# A nanobody against dihydroneopterin aldolase

A phenylalanine on a helix is the only aromatic residue in this site on dihydroneopterin aldolase, a folate-pathway enzyme, here from unclassified Betaproteobacteria. Around it lie aliphatic, polar and charged residues on helices and loops. All structures and binding effects described here are computed predictions, not experimental findings.

Target sequence: MSLLTTKEFTDCRCIFFDELELSARIGVHPEEQNRTQKILVWLKLYLPQKNASSPSDNIKHVLDYDNVRAGITAIVSERHFYLQETLIDKIAAFCIELRNIKAVEVKIAKVEAYENCKAVGIEVIKWK

Starting nanobody: EVQLVESGGGLVQAGGSLRLSCVASGIDISDRLMAWYRQPPGNERDWVATIYRKFNAYADSVKGRFTVSRDNAKNTLYLQMNSLEPEDTATYYCWDNKVDIWGQGTLVTVSS

Numbering runs sequentially along each chain and follows no antibody scheme. Every mutation is in the binder, and each round is compared with the parent, the best design up to that point.

## CDR2 and CDR3 at the helices and adjoining loop

Round 1 introduces Y52F+N97R. Binder Tyr52, in CDR2, rests against target Phe94, while binder Asn97, in CDR3, touches target Leu98 and hydrogen-bonds to the backbone of Glu97 and Arg99. The pair is predicted to weaken binding, and the starting design remains the parent. No reliable pose emerges. Arginine may be too long for those backbone bonds, but its effect cannot be separated from that of the lost tyrosine hydroxyl.

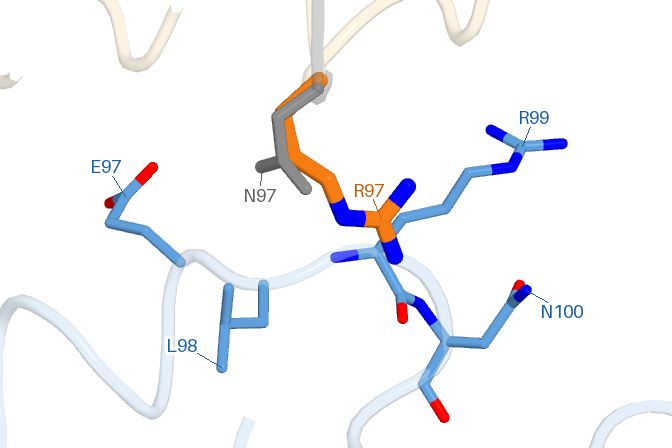
N97R overlaid on the parent's pose near target Glu97, Leu98 and Arg99, with the old side chain gray, the new one orange and target residues blue. Only one of the repeated predictions is pictured each time, with dashes for its possible hydrogen bonds; some don't hold up in repeat predictions, and the text doesn't count them.

Round 2 tests F55Y in CDR2, where the phenylalanine lies against target Ala74, Ile75 and Glu78. The mutation is predicted to strengthen binding greatly and is carried forward. Tyr55 leaves Ala74, stays against Ile75 and Glu78, and hydrogen-bonds to Glu78. Elsewhere, binder Leu33 and Asn97 reach target Glu97 and Arg99, respectively, while binder Tyr37 loses its hydrogen bond to target Asp64. The hydroxyl probably helps by giving the carboxylate a partner without sacrificing nonpolar contact.

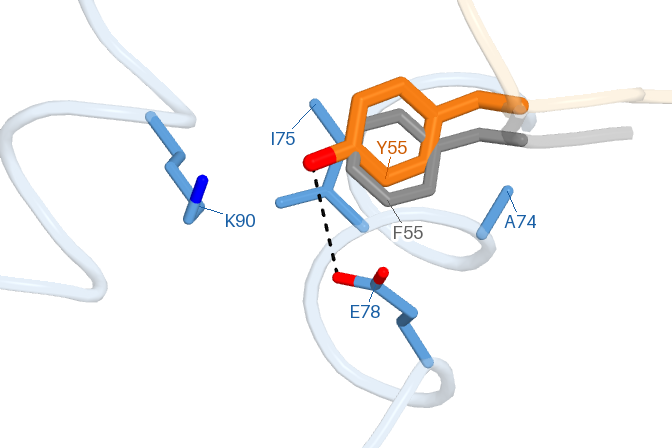
F55Y beside target Ala74, Ile75 and Glu78.

In round 3, A57W replaces a CDR2 alanine that touches only target Ala70. The larger residue is predicted to strengthen binding and joins the parent. Trp57 covers target Ala70, Gly71, Ala74 and Phe94 and hydrogen-bonds to both the side chain and backbone of Asn67. The small helical residues appear to leave room for a broad ring. This evidently outweighs the loss of binder Leu33's contact with target Glu97, Thr50's packing against Asn67, and a salt bridge from binder Asp60 to target Arg69.

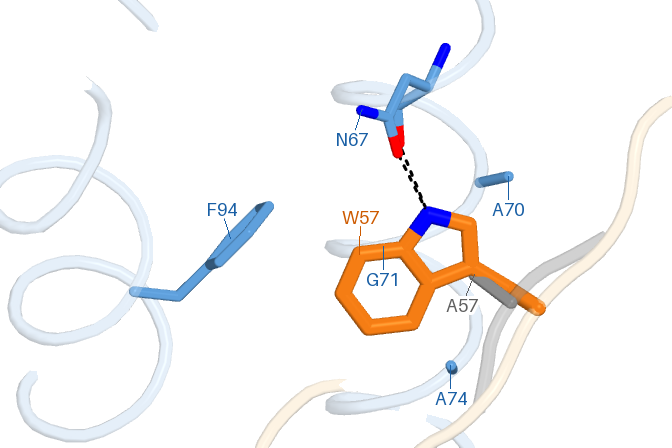
A57W among target Asn67, Ala70, Gly71, Ala74 and Phe94.

Round 4 combines K54S+N97L. Binder Lys54, in CDR2, forms a salt bridge with target Glu78, and Asn97 bonds to the target backbone while touching Leu98 and Arg99. Together they are predicted to weaken binding sharply, and neither is kept. Ser54 only grazes Glu78, and Leu97 retains just the Leu98 contact. Polar interactions disappear at both positions, so either could be responsible.

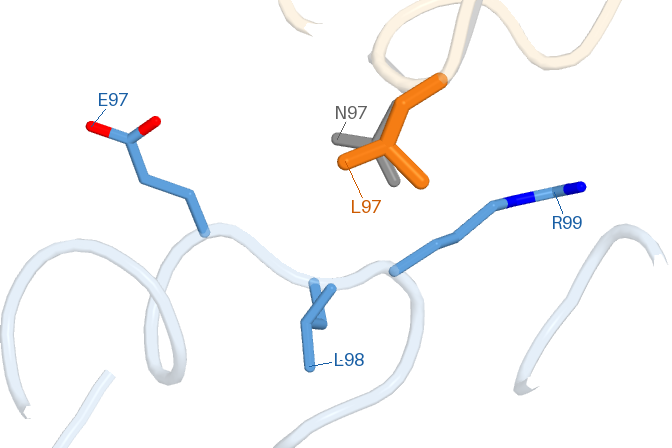
N97L near target Glu97, Leu98 and Arg99.

Round 5 makes N97Q alone, lengthening the amide that bonds to the backbone of target Glu97 and Arg99. Although conservative, the mutation is predicted to weaken binding greatly and is dropped. Gln97 keeps the Glu97 bond and the contacts with Leu98 and Arg99, and binder Thr50 again lies against target Asn67, but the Arg99 backbone bond is gone. Asparagine seems to have just the reach needed to engage both backbone groups.

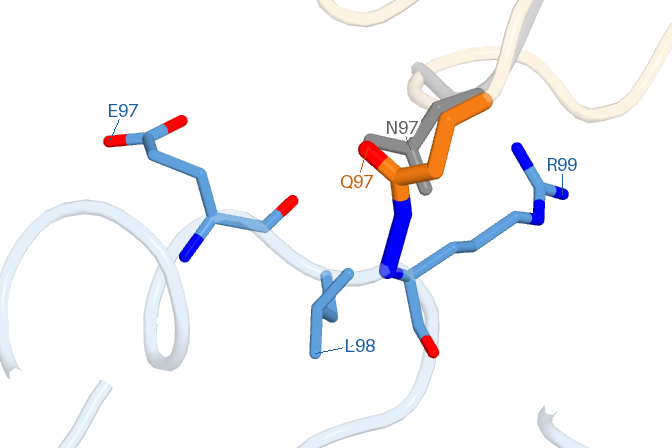
N97Q beside target Glu97, Leu98 and Arg99.

## CDR1 beside the target phenylalanine

Round 6 examines L33M in CDR1, where the leucine contacts target Phe94. Predicted binding is essentially unchanged, so the parent keeps Leu33. Met33 extends from Phe94 to Glu97 and Leu98, and target Glu97 also gains a hydrogen bond from binder Tyr52 and a salt bridge from Arg53. The contacts do not explain why these additions bring no benefit.

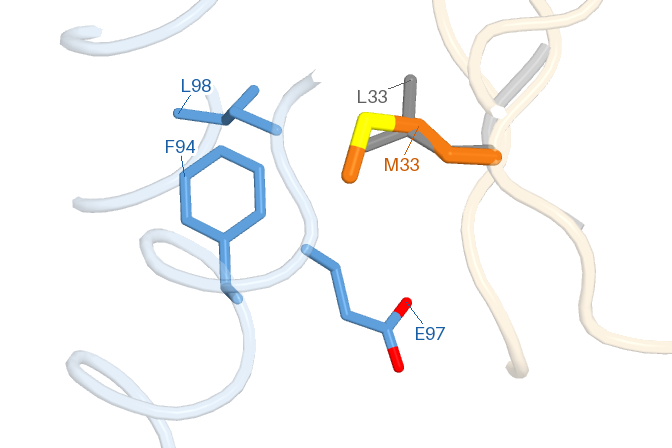
L33M next to target Phe94, Glu97 and Leu98.

## The helical face and the arginine loop

Round 7 pairs W57V+N97Y. Binder Trp57 spans the target surface from Asn67 to Phe94, and Asn97 holds the backbone of target Glu97 and Arg99. The combination is predicted to weaken binding severely and is discarded. The complex has no dependable pose. Valine probably covers too little surface and tyrosine is unlikely to reproduce the amide's bonds, but their shares are unknown.

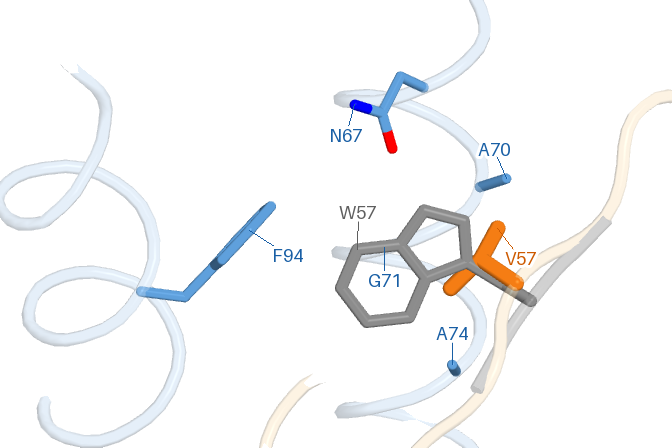
W57V overlaid on the parent's pose at target Asn67, Ala70, Gly71, Ala74 and Phe94.

Round 8 applies Y58L+D100Y. Binder Tyr58, in CDR2, just brushes target Ala70, whereas Asp100, in CDR3, lies against target Arg99 and forms a salt bridge with it. These mutations are predicted to weaken binding greatly, leaving the parent in place. The variant cannot be positioned with confidence. Loss of the charge pair is a plausible cause, though an effect of Leu58 is not excluded.

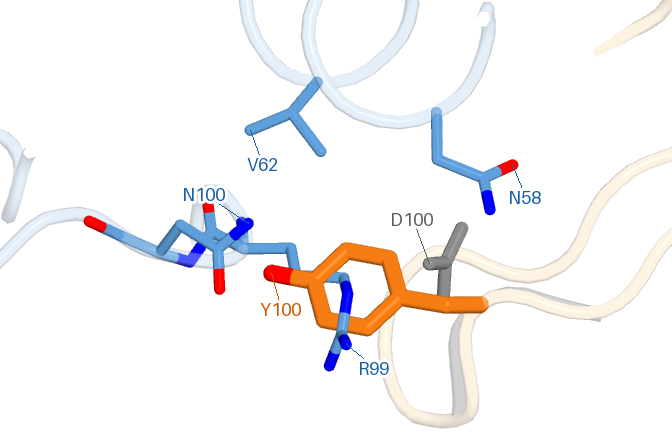
D100Y overlaid on the parent's pose near target Asn58, Val62 and Arg99.

In round 9, Y55P removes the ring that touches target Ile75 and hydrogen-bonds to Glu78. Proline is predicted to weaken binding drastically and is not retained. No trustworthy pose results. Its short ring probably cannot cover Ile75, and its restricted backbone may distort CDR2.

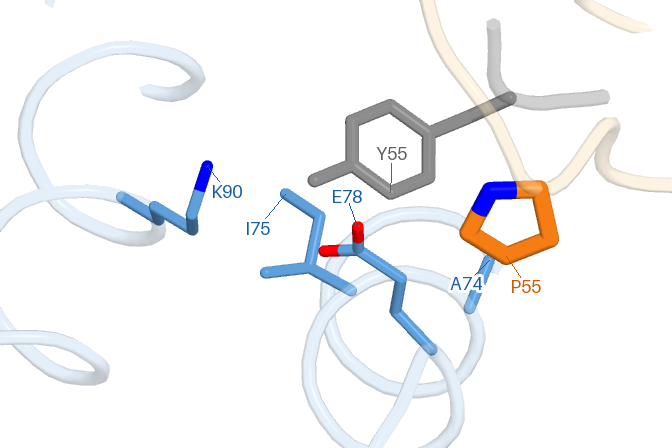
Y55P overlaid on the parent's pose beside target Ala74, Ile75 and Glu78.

Round 10 tests Y52I, at a tyrosine that now contacts both target Phe94 and Glu97. The exchange is predicted to weaken binding greatly, so Tyr52 stays. The binder's placement becomes uncertain. Hydrophobicity alone appears insufficient here, perhaps because a short, branched side chain cannot replace a flat ring against Phe94.

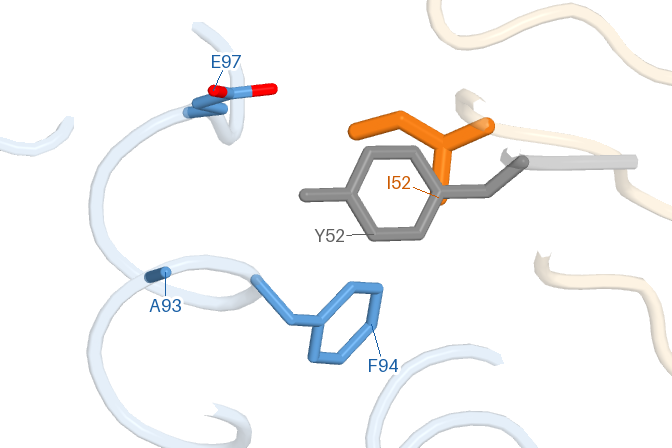
Y52I near target Ala93, Phe94 and Glu97.

Round 11 introduces Y55R in place of the tyrosine lying against target Ile75 and Glu78. This too is predicted to weaken binding sharply and is set aside. The model finds no convincing pose. Arginine could in principle pair with Glu78, but a flexible, charged side chain may be a poor cover for Ile75.

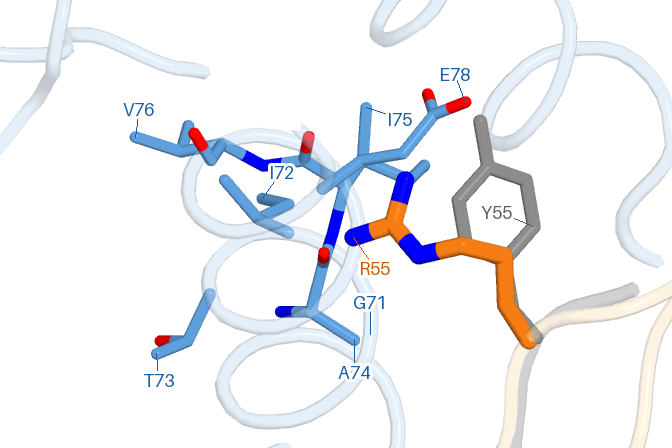
Y55R overlaid on the parent's pose near target Gly71, Ala74, Ile75 and Glu78.

In round 12, D100E lengthens the acidic side chain paired with target Arg99. The predicted effect on binding is negligible, and the parent retains Asp100. Glu100 preserves both the contact and the salt bridge. The flexible arginine can presumably accommodate a carboxylate at either length.

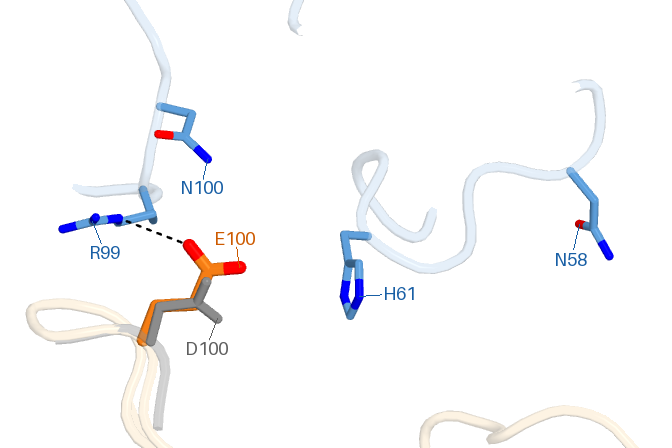
D100E near target Asn58, His61 and Arg99.

Round 13 makes W57F, replacing the indole that bonds to target Asn67 and covers Ala70, Gly71, Ala74 and Phe94. Binding is predicted to stay about the same, and Trp57 is kept. Phe57 touches all of these residues without hydrogen bonds, and binder Asp60 regains its salt bridge to target Arg69. Aromatic coverage therefore seems to matter more than the indole's bonds, although the restored bridge may compensate for them.

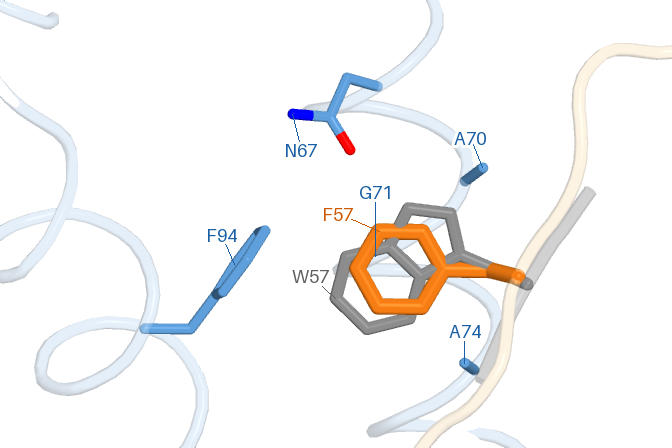
W57F among target Asn67, Ala70, Gly71, Ala74 and Phe94.

Round 14 isolates N97L, removing the amide bonded to the backbone of target Glu97 and Arg99. By itself it is predicted to weaken binding greatly, and it is rejected. No well-defined pose is obtained. Leucine resembles asparagine in size but has no side-chain hydrogen-bonding groups, which likely explains the loss. It could account for round 4 alone, leaving the effect of K54S unresolved.

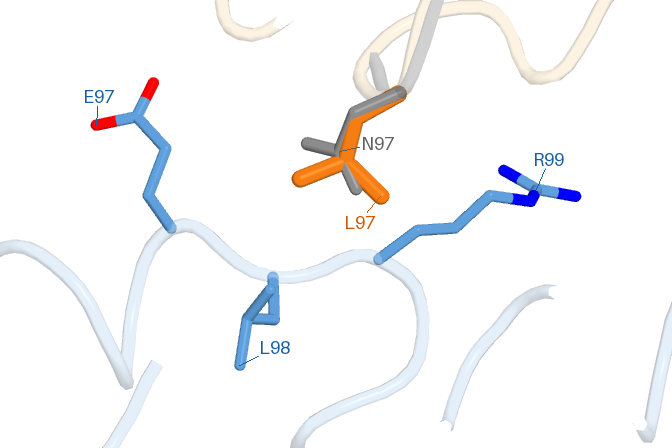
N97L overlaid on the parent's pose at target Glu97, Leu98 and Arg99.

## CDR2 and the helical glutamates

Round 15 tries Y52Q at the ring that meets target Phe94 and Glu97. Glutamine is predicted to weaken binding substantially, and the parent stands. Gln52 hydrogen-bonds to Glu97, and binder Arg53 forms a salt bridge with the same residue, but position 52 no longer touches Phe94. Together with Y52I, this suggests a need for aromatic contact that polar bonds cannot replace.

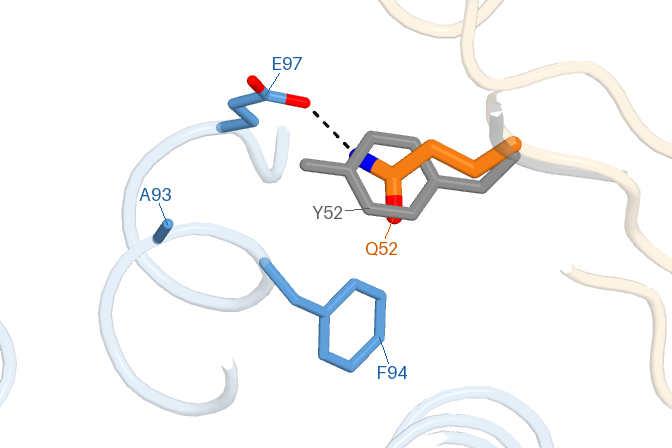
Y52Q beside target Ala93, Phe94 and Glu97.

Round 16 combines Y55E+D100N. Binder Tyr55 contacts target Ile75 and bonds to Glu78, while Asp100 pairs with target Arg99. The double mutation is predicted to weaken binding severely and is not adopted. Its pose is unreliable. Glu55 would bring a like charge toward Glu78, and Asn100 cannot form a salt bridge, so either or both may be at fault.

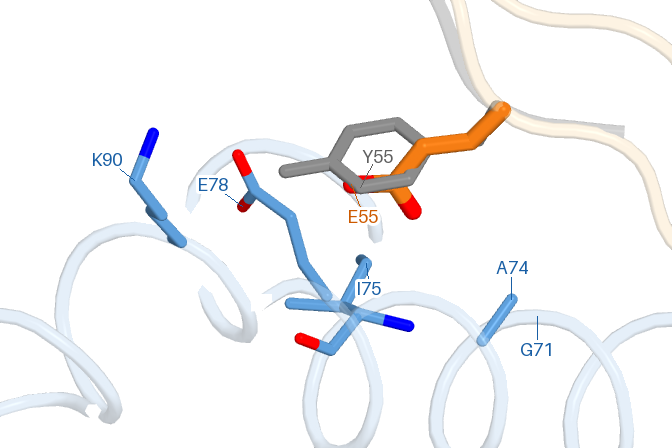
Y55E overlaid on the parent's pose near target Ala74, Ile75 and Glu78.

Round 17 introduces Y55L+Y58V. Binder Tyr55 lies against target Ile75 and bonds to Glu78, and Tyr58 makes only glancing contact with target Ala70. The pair is predicted to strengthen binding and becomes the parent. Leu55 touches Ile75 and Glu78 without a hydrogen bond, and Val58 remains peripheral. Binder Tyr52 gains a hydrogen bond to target Glu97, and binder Asp60 recovers its bridge to target Arg69. Neither mutation can be credited alone, but the bond from position 55 to Glu78 appears dispensable when an uncharged side chain still covers Ile75.

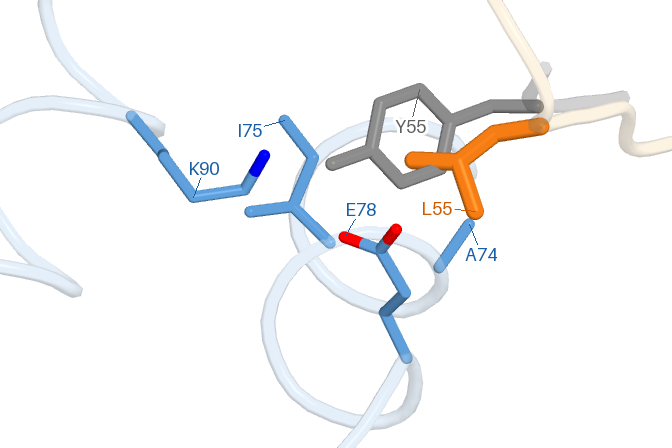
Y55L beside target Ala74, Ile75 and Glu78.

## The complete interface

The best design overall comes from round 17 and differs from the start by F55L+A57W+Y58V. Its modelled interface is confident, and it is predicted to bind far more strongly than the starting nanobody.

Final nanobody: EVQLVESGGGLVQAGGSLRLSCVASGIDISDRLMAWYRQPPGNERDWVATIYRKLNWVADSVKGRFTVSRDNAKNTLYLQMNSLEPEDTATYYCWDNKVDIWGQGTLVTVSS

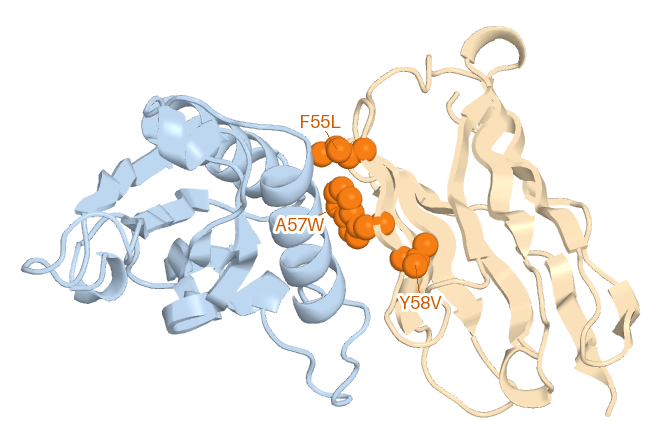
The final complex, with the target pale blue, the binder pale orange and the side chains that differ from the start shown as orange spheres.

The predictions favor aromatic residues around target Phe94: tyrosine at binder position 52, which also bonds to target Glu97, and tryptophan or phenylalanine at 57, lying over target Ala70, Gly71 and Ala74. Leucine and methionine serve about equally at binder position 33. Against target Ile75 and Glu78, they favor a sizeable uncharged residue at 55, either tyrosine or, together with Val58, leucine.

At the target loop, the predictions favor asparagine at binder position 97 for the backbone of Glu97 and Arg99, and either acidic residue at 100 for the Arg99 side chain. Binder Trp47 against target Asp64, Asp66, Asn67 and Ala70, Thr50 bonded to Asn67, and Asp60 paired with Arg69 complete the interface, though none was varied.

The predictions argue against replacing binder Asn97, even with glutamine, against isoleucine or glutamine at 52, and against proline or arginine at 55. Glutamate at 55, valine at 57 and neutral residues at 100 are also suspect, but each was tested only alongside another mutation.